The target is Excisionase family DNA binding domain-containing protein.

Target sequence: MVEPYKPIYTVKEAAGVLRVNPTKVYELINTKKLPSLLLGQRKIRGSDLERFIMTYPVAEIEEGGTSQ

Starting binder sequence: HRLLYRLENRLLIRFRQRLQRRSDRIVDRIRAKGSDPEAKRLIERFYGHQEALDDGEAPGPDAPPSVAYERSLSTTERRIDEAERAAERYIAQ

Folding the sequences together gives this model.
Amino acid sequence: MVEPYKPIYTVKEAAGVLRVNPTKVYELINTKKLPSLLLGQRKIRGSDLERFIMTYPVAEIEEGGTSQ
Amino acid sequence: HRLLYRLENRLLIRFRQRLQRRSDRIVDRIRAKGSDPEAKRLIERFYGHQEALDDGEAPGPDAPPSVAYERSLSTTERRIDEAERAAERYIAQ
């Protein structure tokens, strides 16, 4: 399902989007893989969450024909 | 009334932010020391405390300060103090 990303997520909301426990999100934040904001509570920009999903390494996939 | 509430509520939010930053710094120090199972368990404790800080419902800026919220921050602070002592023992190894 494709819905527009919210401007700002809580860690719990981002965990829901990624379908992981909040612990994994904190790991991603603390290892600098997912940018965060500290605005009273820790928040994640929707644009950063979208970029993370689009650029996070996928499981190894054999490209058609291995053309490199 | 309302001005006093805003000041007190802002101080609680700043206190929460300090706890979050403190937790981040300790996790960084543990990770710099090692990646063994003990380090991972310690880091997971701090993730739990970060979640507790983020799950707390802060009062609105114009609302009376919440005793329950202040108590929850104090409880989390004590737990972070305990986790930090364990982290310092690990780092000193």

All structures and effects on binding described here are computed predictions, not laboratory measurements.

Design 1 makes the mutation Q17E in the starting binder's first helix, where Gln17 rests against target Leu38 and Gly40. Is it predicted to compromise binding?

Result: No, predicted binding improves greatly, and Q17E is carried forward. Glu17 keeps both contacts and adds a hydrogen bond to the Gly40 backbone, while binder Asp54 gains contact with target Arg42. A carboxylate is a strong hydrogen-bond acceptor, which probably suits the backbone NH in this target loop.

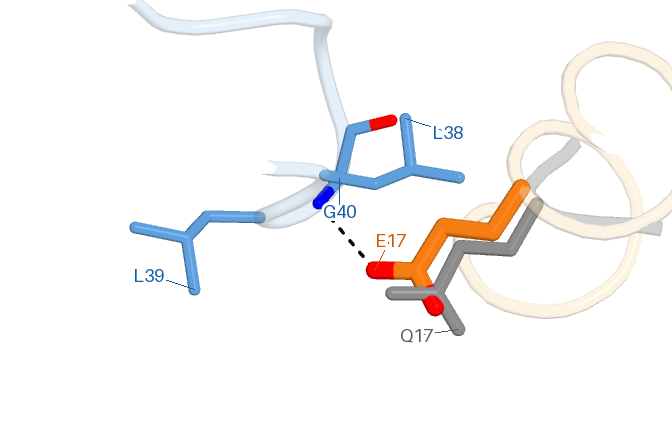
Q17E beside target Leu38, Leu39 and Gly40, with the old side chain gray, the new one orange and target residues blue. Throughout, dashed lines are the polar contacts of just the one model drawn; the text follows the consensus of the predictions, so the two can differ.

Design 2 makes Y47K in the binder's second helix. Tyr47 lies across Thr23, Tyr26, Glu27 and Asn30 of a target helix. Should we expect a gain of binding?

Result: No, the predicted loss is large, and Tyr47 stays. The complex cannot be modelled reliably, so the new contacts are unknown. A slender, charged lysine probably cannot cover the surface that the aromatic ring does.

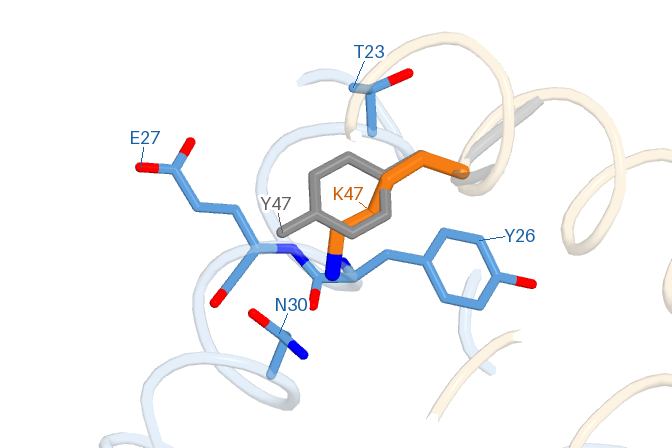
Y47K, overlaid on the earlier design's pose, with target Thr23, Tyr26, Glu27 and Asn30.

Design 3 makes R21F in the first helix, where binder Arg21 leans on target Leu38. Is predicted binding up, down or flat?

Result: Down, by a wide margin, so Arg21 stays. Phe21 still meets Leu38, and the contacts do not explain the loss. A more hydrophobic side chain is not automatically a better partner for leucine.

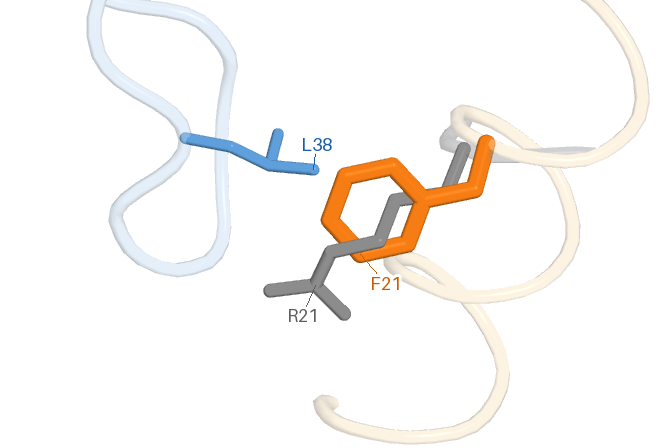
R21F with target Leu38.

Design 4 makes D54L in the second helix. Binder Asp54 hydrogen-bonds to target Tyr26 and the backbone of target Arg42, bonds through its own backbone to target Gln41, and sits against both Gln41 and Arg42. Is this a predicted downgrade from the best design so far?

Result: Yes, a large one, and Asp54 stays. No dependable binding arrangement emerges. Leucine is similar in shape to aspartate, but its side chain forms no hydrogen bonds, which likely leaves polar target groups without a partner.

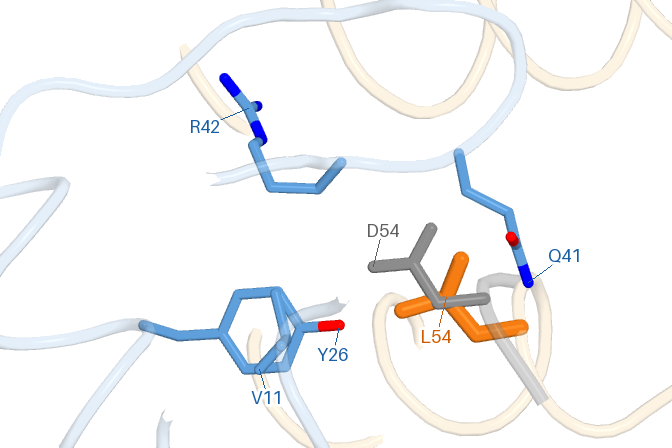
D54L, overlaid on the earlier design's pose, with target Val11, Tyr26, Gln41 and Arg42.

Design 5 makes Q20F in the first helix, where binder Gln20 touches target Leu38. Does it improve the modelled fit to the target?

Result: No, predicted binding is about unchanged, and the mutation is not kept. Phe20 reaches target Arg42 as well as Leu38. However, binder Asp54 stops resting against Arg42, and binder Glu44 comes near the like charge of target Glu27. The gains and costs may cancel.

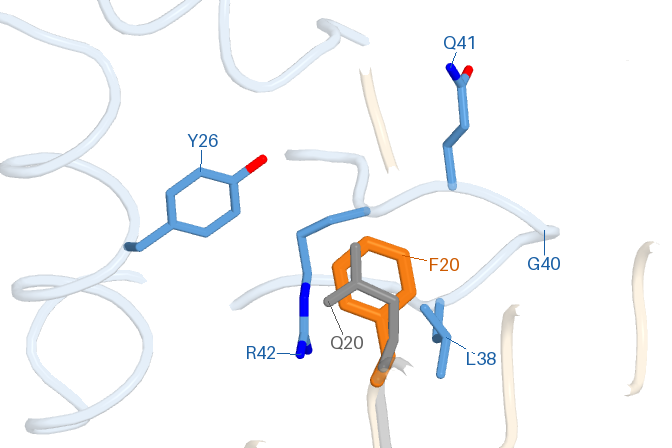
Q20F with target Tyr26, Leu38, Gly40, Gln41 and Arg42.

Design 6 combines D28Q in the first helix with Q50L in the second. Binder Asp28 hydrogen-bonds to target Asn30 and forms a salt bridge with target Lys32. Binder Gln50 lies against target Tyr26 and hydrogen-bonds to it through its own backbone. Does the pair compromise predicted binding?

Result: Yes, severely, and neither mutation is kept. The binder's placement becomes uncertain. Removing the charge that pairs with Lys32 could be responsible, as could losing the polar side chain beside Tyr26, but this design cannot separate the two.

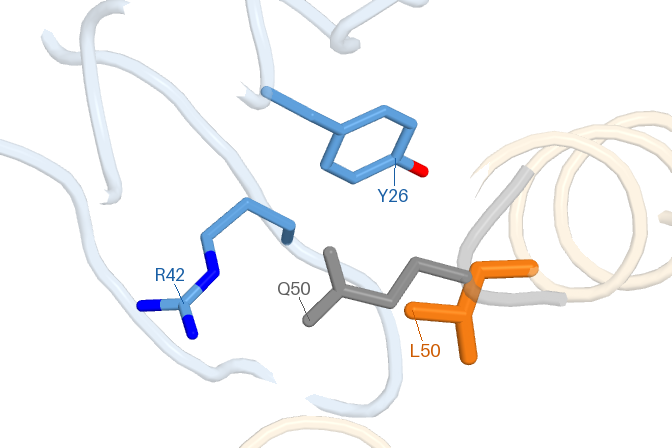
Q50L with target Tyr26 and Arg42.

Design 7 makes D24E in the first helix, where binder Asp24 forms a salt bridge with target Arg42. Should it count as a predicted gain of binding?

Result: No, predicted binding falls sharply, and Asp24 stays. Glu24 still forms the salt bridge, so the contacts give no clear cause. One possibility is that the extra methylene group makes the pairing harder to accommodate.

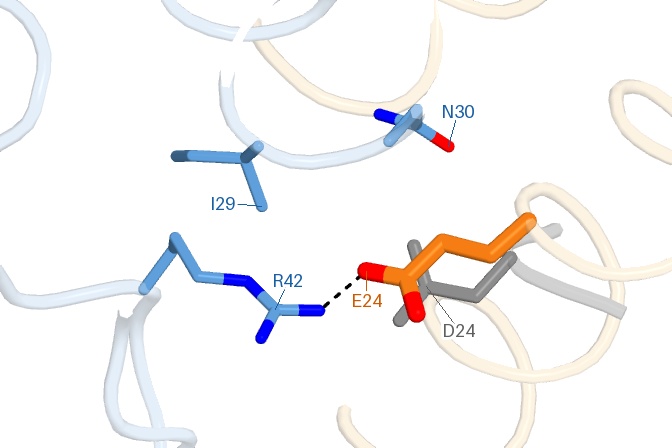
D24E with target Ile29, Asn30 and Arg42.

Design 8 combines Q20T with G56A. Binder Gln20 rests on target Leu38, while Gly56, in a binder loop, only grazes target Gln41. Up, down or flat: where does predicted binding go?

Result: Up, and both mutations join Q17E in the best design so far. Thr20 keeps the Leu38 contact, and Ala56 has no consistent target partner. Binder Gln50 loses its backbone hydrogen bond to target Tyr26, and binder Asp54 no longer rests against target Arg42, so the contacts do not account for the gain. Alanine might stiffen the loop, but neither mutation can be credited alone.

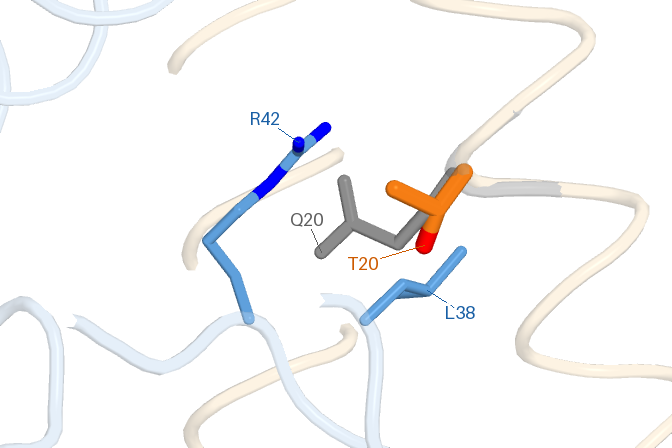
Q20T with target Leu38 and Arg42.

Design 9 makes Q50K. Binder Gln50 still lies against target Tyr26. Should we expect a downgrade from the best design so far?

Result: Yes, a large predicted downgrade, and Gln50 stays. There is no trustworthy model of the new contacts. Lysine might be repelled by nearby target Arg42, although the earlier loss with uncharged Q50L, made alongside D28Q, leaves open a broader preference for glutamine's shape and polarity.

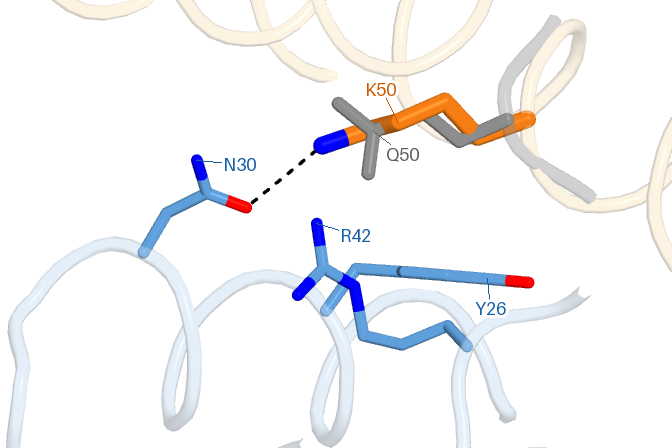
Q50K with target Tyr26, Asn30 and Arg42.

Design 10 makes E17Q. Binder Glu17 touches target Leu38 and Gly40 and hydrogen-bonds to the Gly40 backbone. Does the amide improve the modelled fit in this setting?

Result: No, predicted binding worsens greatly, and Glu17 stays. Gln17 touches both residues but hydrogen-bonds to the backbone of Leu38 instead. Together with design 1, this suggests that the carboxylate and its bond to Gly40 are worth more than another hydrogen bond to the same loop.

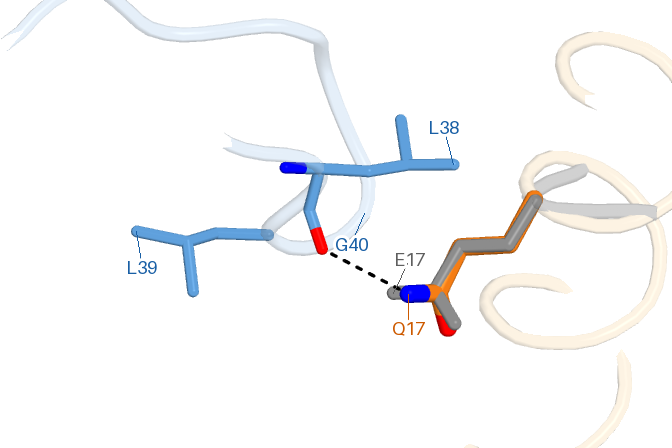
E17Q with target Leu38, Leu39 and Gly40.

Design 11 makes R16G in the first helix. Binder Arg16 lies against target Gly40 and hydrogen-bonds to its backbone. Does the mutation compromise predicted binding?

Result: No, it is a predicted improvement, and R16G is carried forward. Gly16 hardly reaches Gly40, but the backbones of binder Leu53 and Ala56 now hydrogen-bond to target Gln41, and binder Asp54 again rests against target Arg42. Removing the long side chain may let the target loop settle against the binder's second helix and the loop after it.

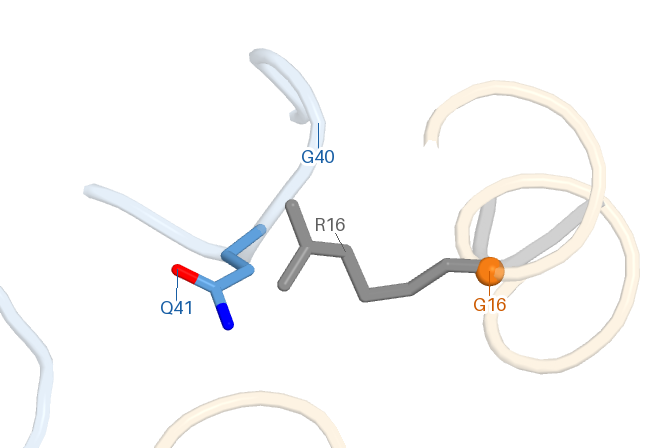
R16G with target Gly40 and Gln41.

Design 12 combines G16R with A56P. Binder Gly16 just brushes target Gly40, and the backbone of binder Ala56 hydrogen-bonds to target Gln41. Is a gain of binding expected?

Result: No, predicted binding drops, and neither mutation is kept. Arg16 now lies against Gln41, which Pro56 only grazes. Binder Tyr47 gains contact with target Thr23, while binder Asp54 loses its packing against target Arg42. Design 11 suggests that arginine explains at least part of the loss, and proline, which lacks a backbone NH, may add to it.

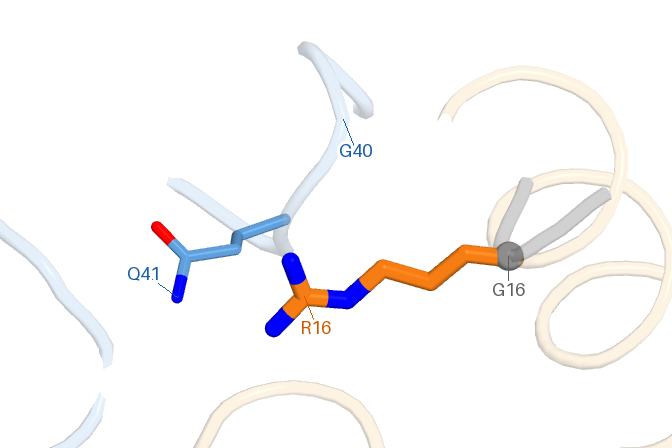
G16R with target Gly40 and Gln41.

Design 13 makes L53A in the second helix. Binder Leu53 hydrogen-bonds to target Gln41 through its backbone. Is predicted binding up, down or flat?

Result: Down, steeply, and Leu53 stays. The binder has no reliable placement on the target. Alanine offers the same backbone groups, so that hydrogen bond does not explain the loss. The leucine side chain may instead support the binder's own fold and help position neighboring Asp54.

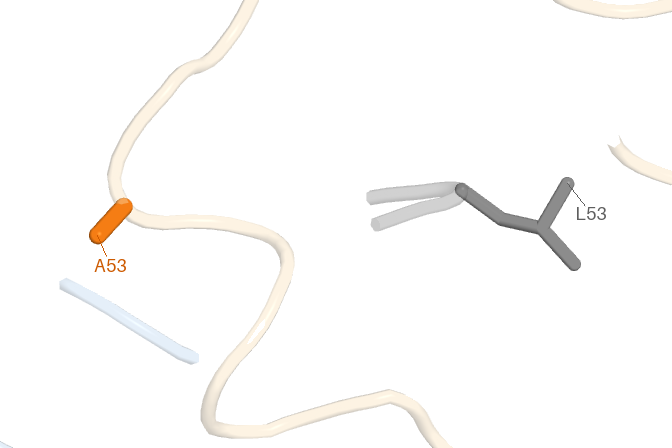
L53A, overlaid on the earlier design's pose, with no target residue near enough to draw.

Design 14 combines T20E with E51Q. Binder Thr20 touches target Leu38, and Glu51, in the binder's second helix, touches target Pro22 and Tyr26. Is this a predicted downgrade from the best design so far?

Result: No, it is essentially a lateral move, and the pair is not kept. Those contacts all persist, and Glu20 adds a salt bridge to target Arg42. The bridge may add little because binder Asp24 already pairs with that arginine, or the two mutations may offset each other.

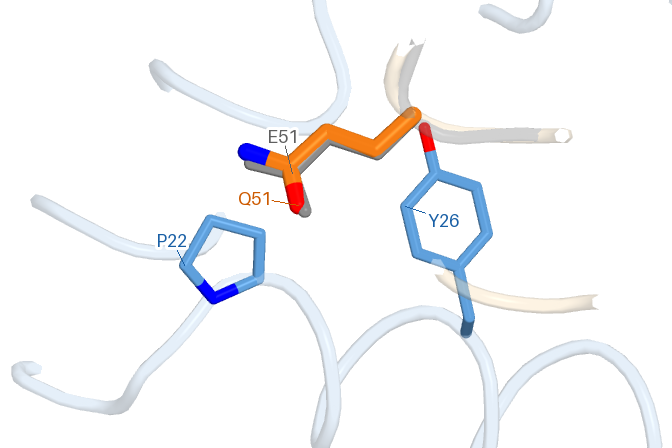
E51Q with target Pro22 and Tyr26.

Design 15 makes D54W. Binder Asp54 has its hydrogen bonds to target Tyr26, Gln41 and Arg42, and also rests against Arg42. Does tryptophan improve the modelled fit?

Result: No, predicted binding is far worse, and Asp54 stays. The modelled complex is too uncertain to show new contacts. With leucine also disfavored, this site probably needs a compact side chain that accepts hydrogen bonds.

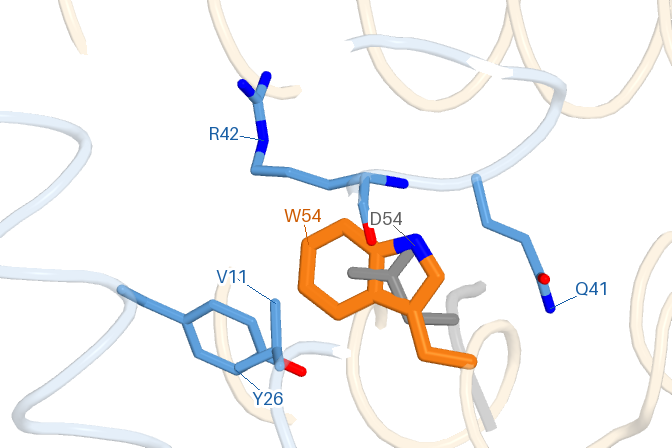
D54W with target Val11, Tyr26, Gln41 and Arg42.

Design 16 combines R31H in the first helix with Y47T. Binder Arg31 only skims target Asn30 and Thr31, while binder Tyr47 covers target Tyr26, Glu27 and Asn30. Does the pair compromise predicted binding?

Result: Yes, it does, and neither mutation is kept. His31 skims the same residues. Thr47 touches Tyr26 and hydrogen-bonds to Asn30 but loses Glu27. Binder Asp28 and Asp55 gain salt bridges to target Lys32 and Lys12, respectively, and binder Glu51 loses contact with target Pro22. Removing the aromatic ring is a plausible cause, as in design 2, though R31H may contribute.

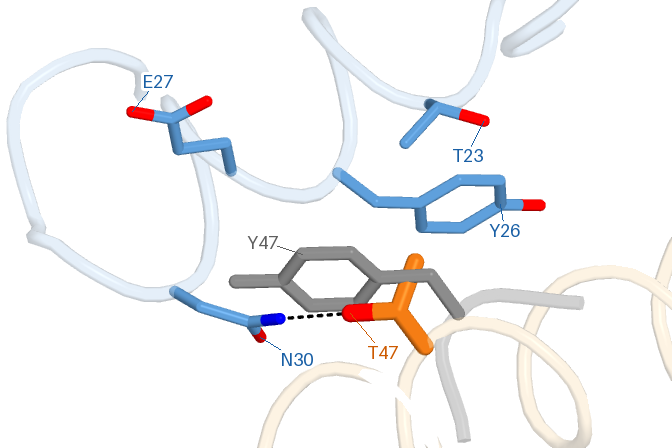
Y47T with target Thr23, Tyr26, Glu27 and Asn30.

The best overall is design 11, which carries R16G, Q17E, Q20T and G56A. Its interface is modelled with confidence, and it is predicted to bind far better than the starting binder.

Final sequence: HRLLYRLENRLLIRFGERLTRRSDRIVDRIRAKGSDPEAKRLIERFYGHQEALDDAEAPGPDAPPSVAYERSLSTTERRIDEAERAAERYIAQ

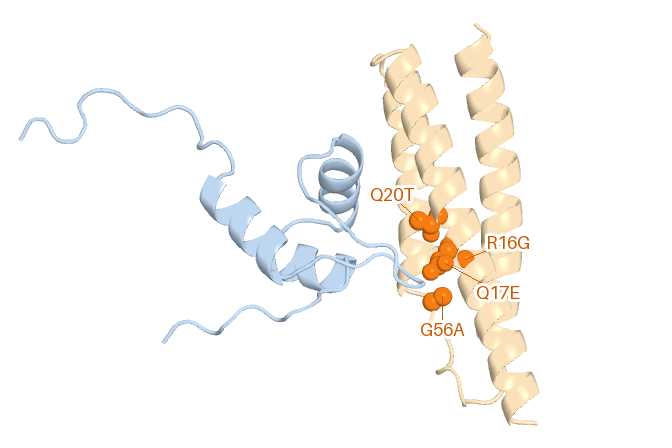
The whole final complex, with the target pale blue, the binder pale orange and side chains that differ from the start as orange spheres.

The predictions favor a binder that offers precisely placed carboxylates to the target loop from Leu38 to Arg42. Binder Glu17 bonds to the Gly40 backbone, Asp24 pairs with Arg42, and Asp54 links that loop to target Tyr26. Even conservative changes, to glutamine at binder position 17 or glutamate at 24, are best avoided, as are hydrophobic replacements at 54.

Against the target helix bearing Tyr26, the predictions favor the broad ring of binder Tyr47 and the neutral amide of Gln50, with lysine disfavored at both positions. They also favor binder Arg21 over phenylalanine and Leu53 over alanine, for reasons the target contacts leave unclear.

At binder position 16, glycine is preferred to arginine, apparently leaving room for target Gln41 to bond with the binder's backbone at Leu53 and Ala56. Binder Thr20 and Ala56 are favored as a pair. Positions 20 and 51 appear more tolerant, but adding an aromatic contact or a salt bridge from position 20 brings no net predicted gain in these designs.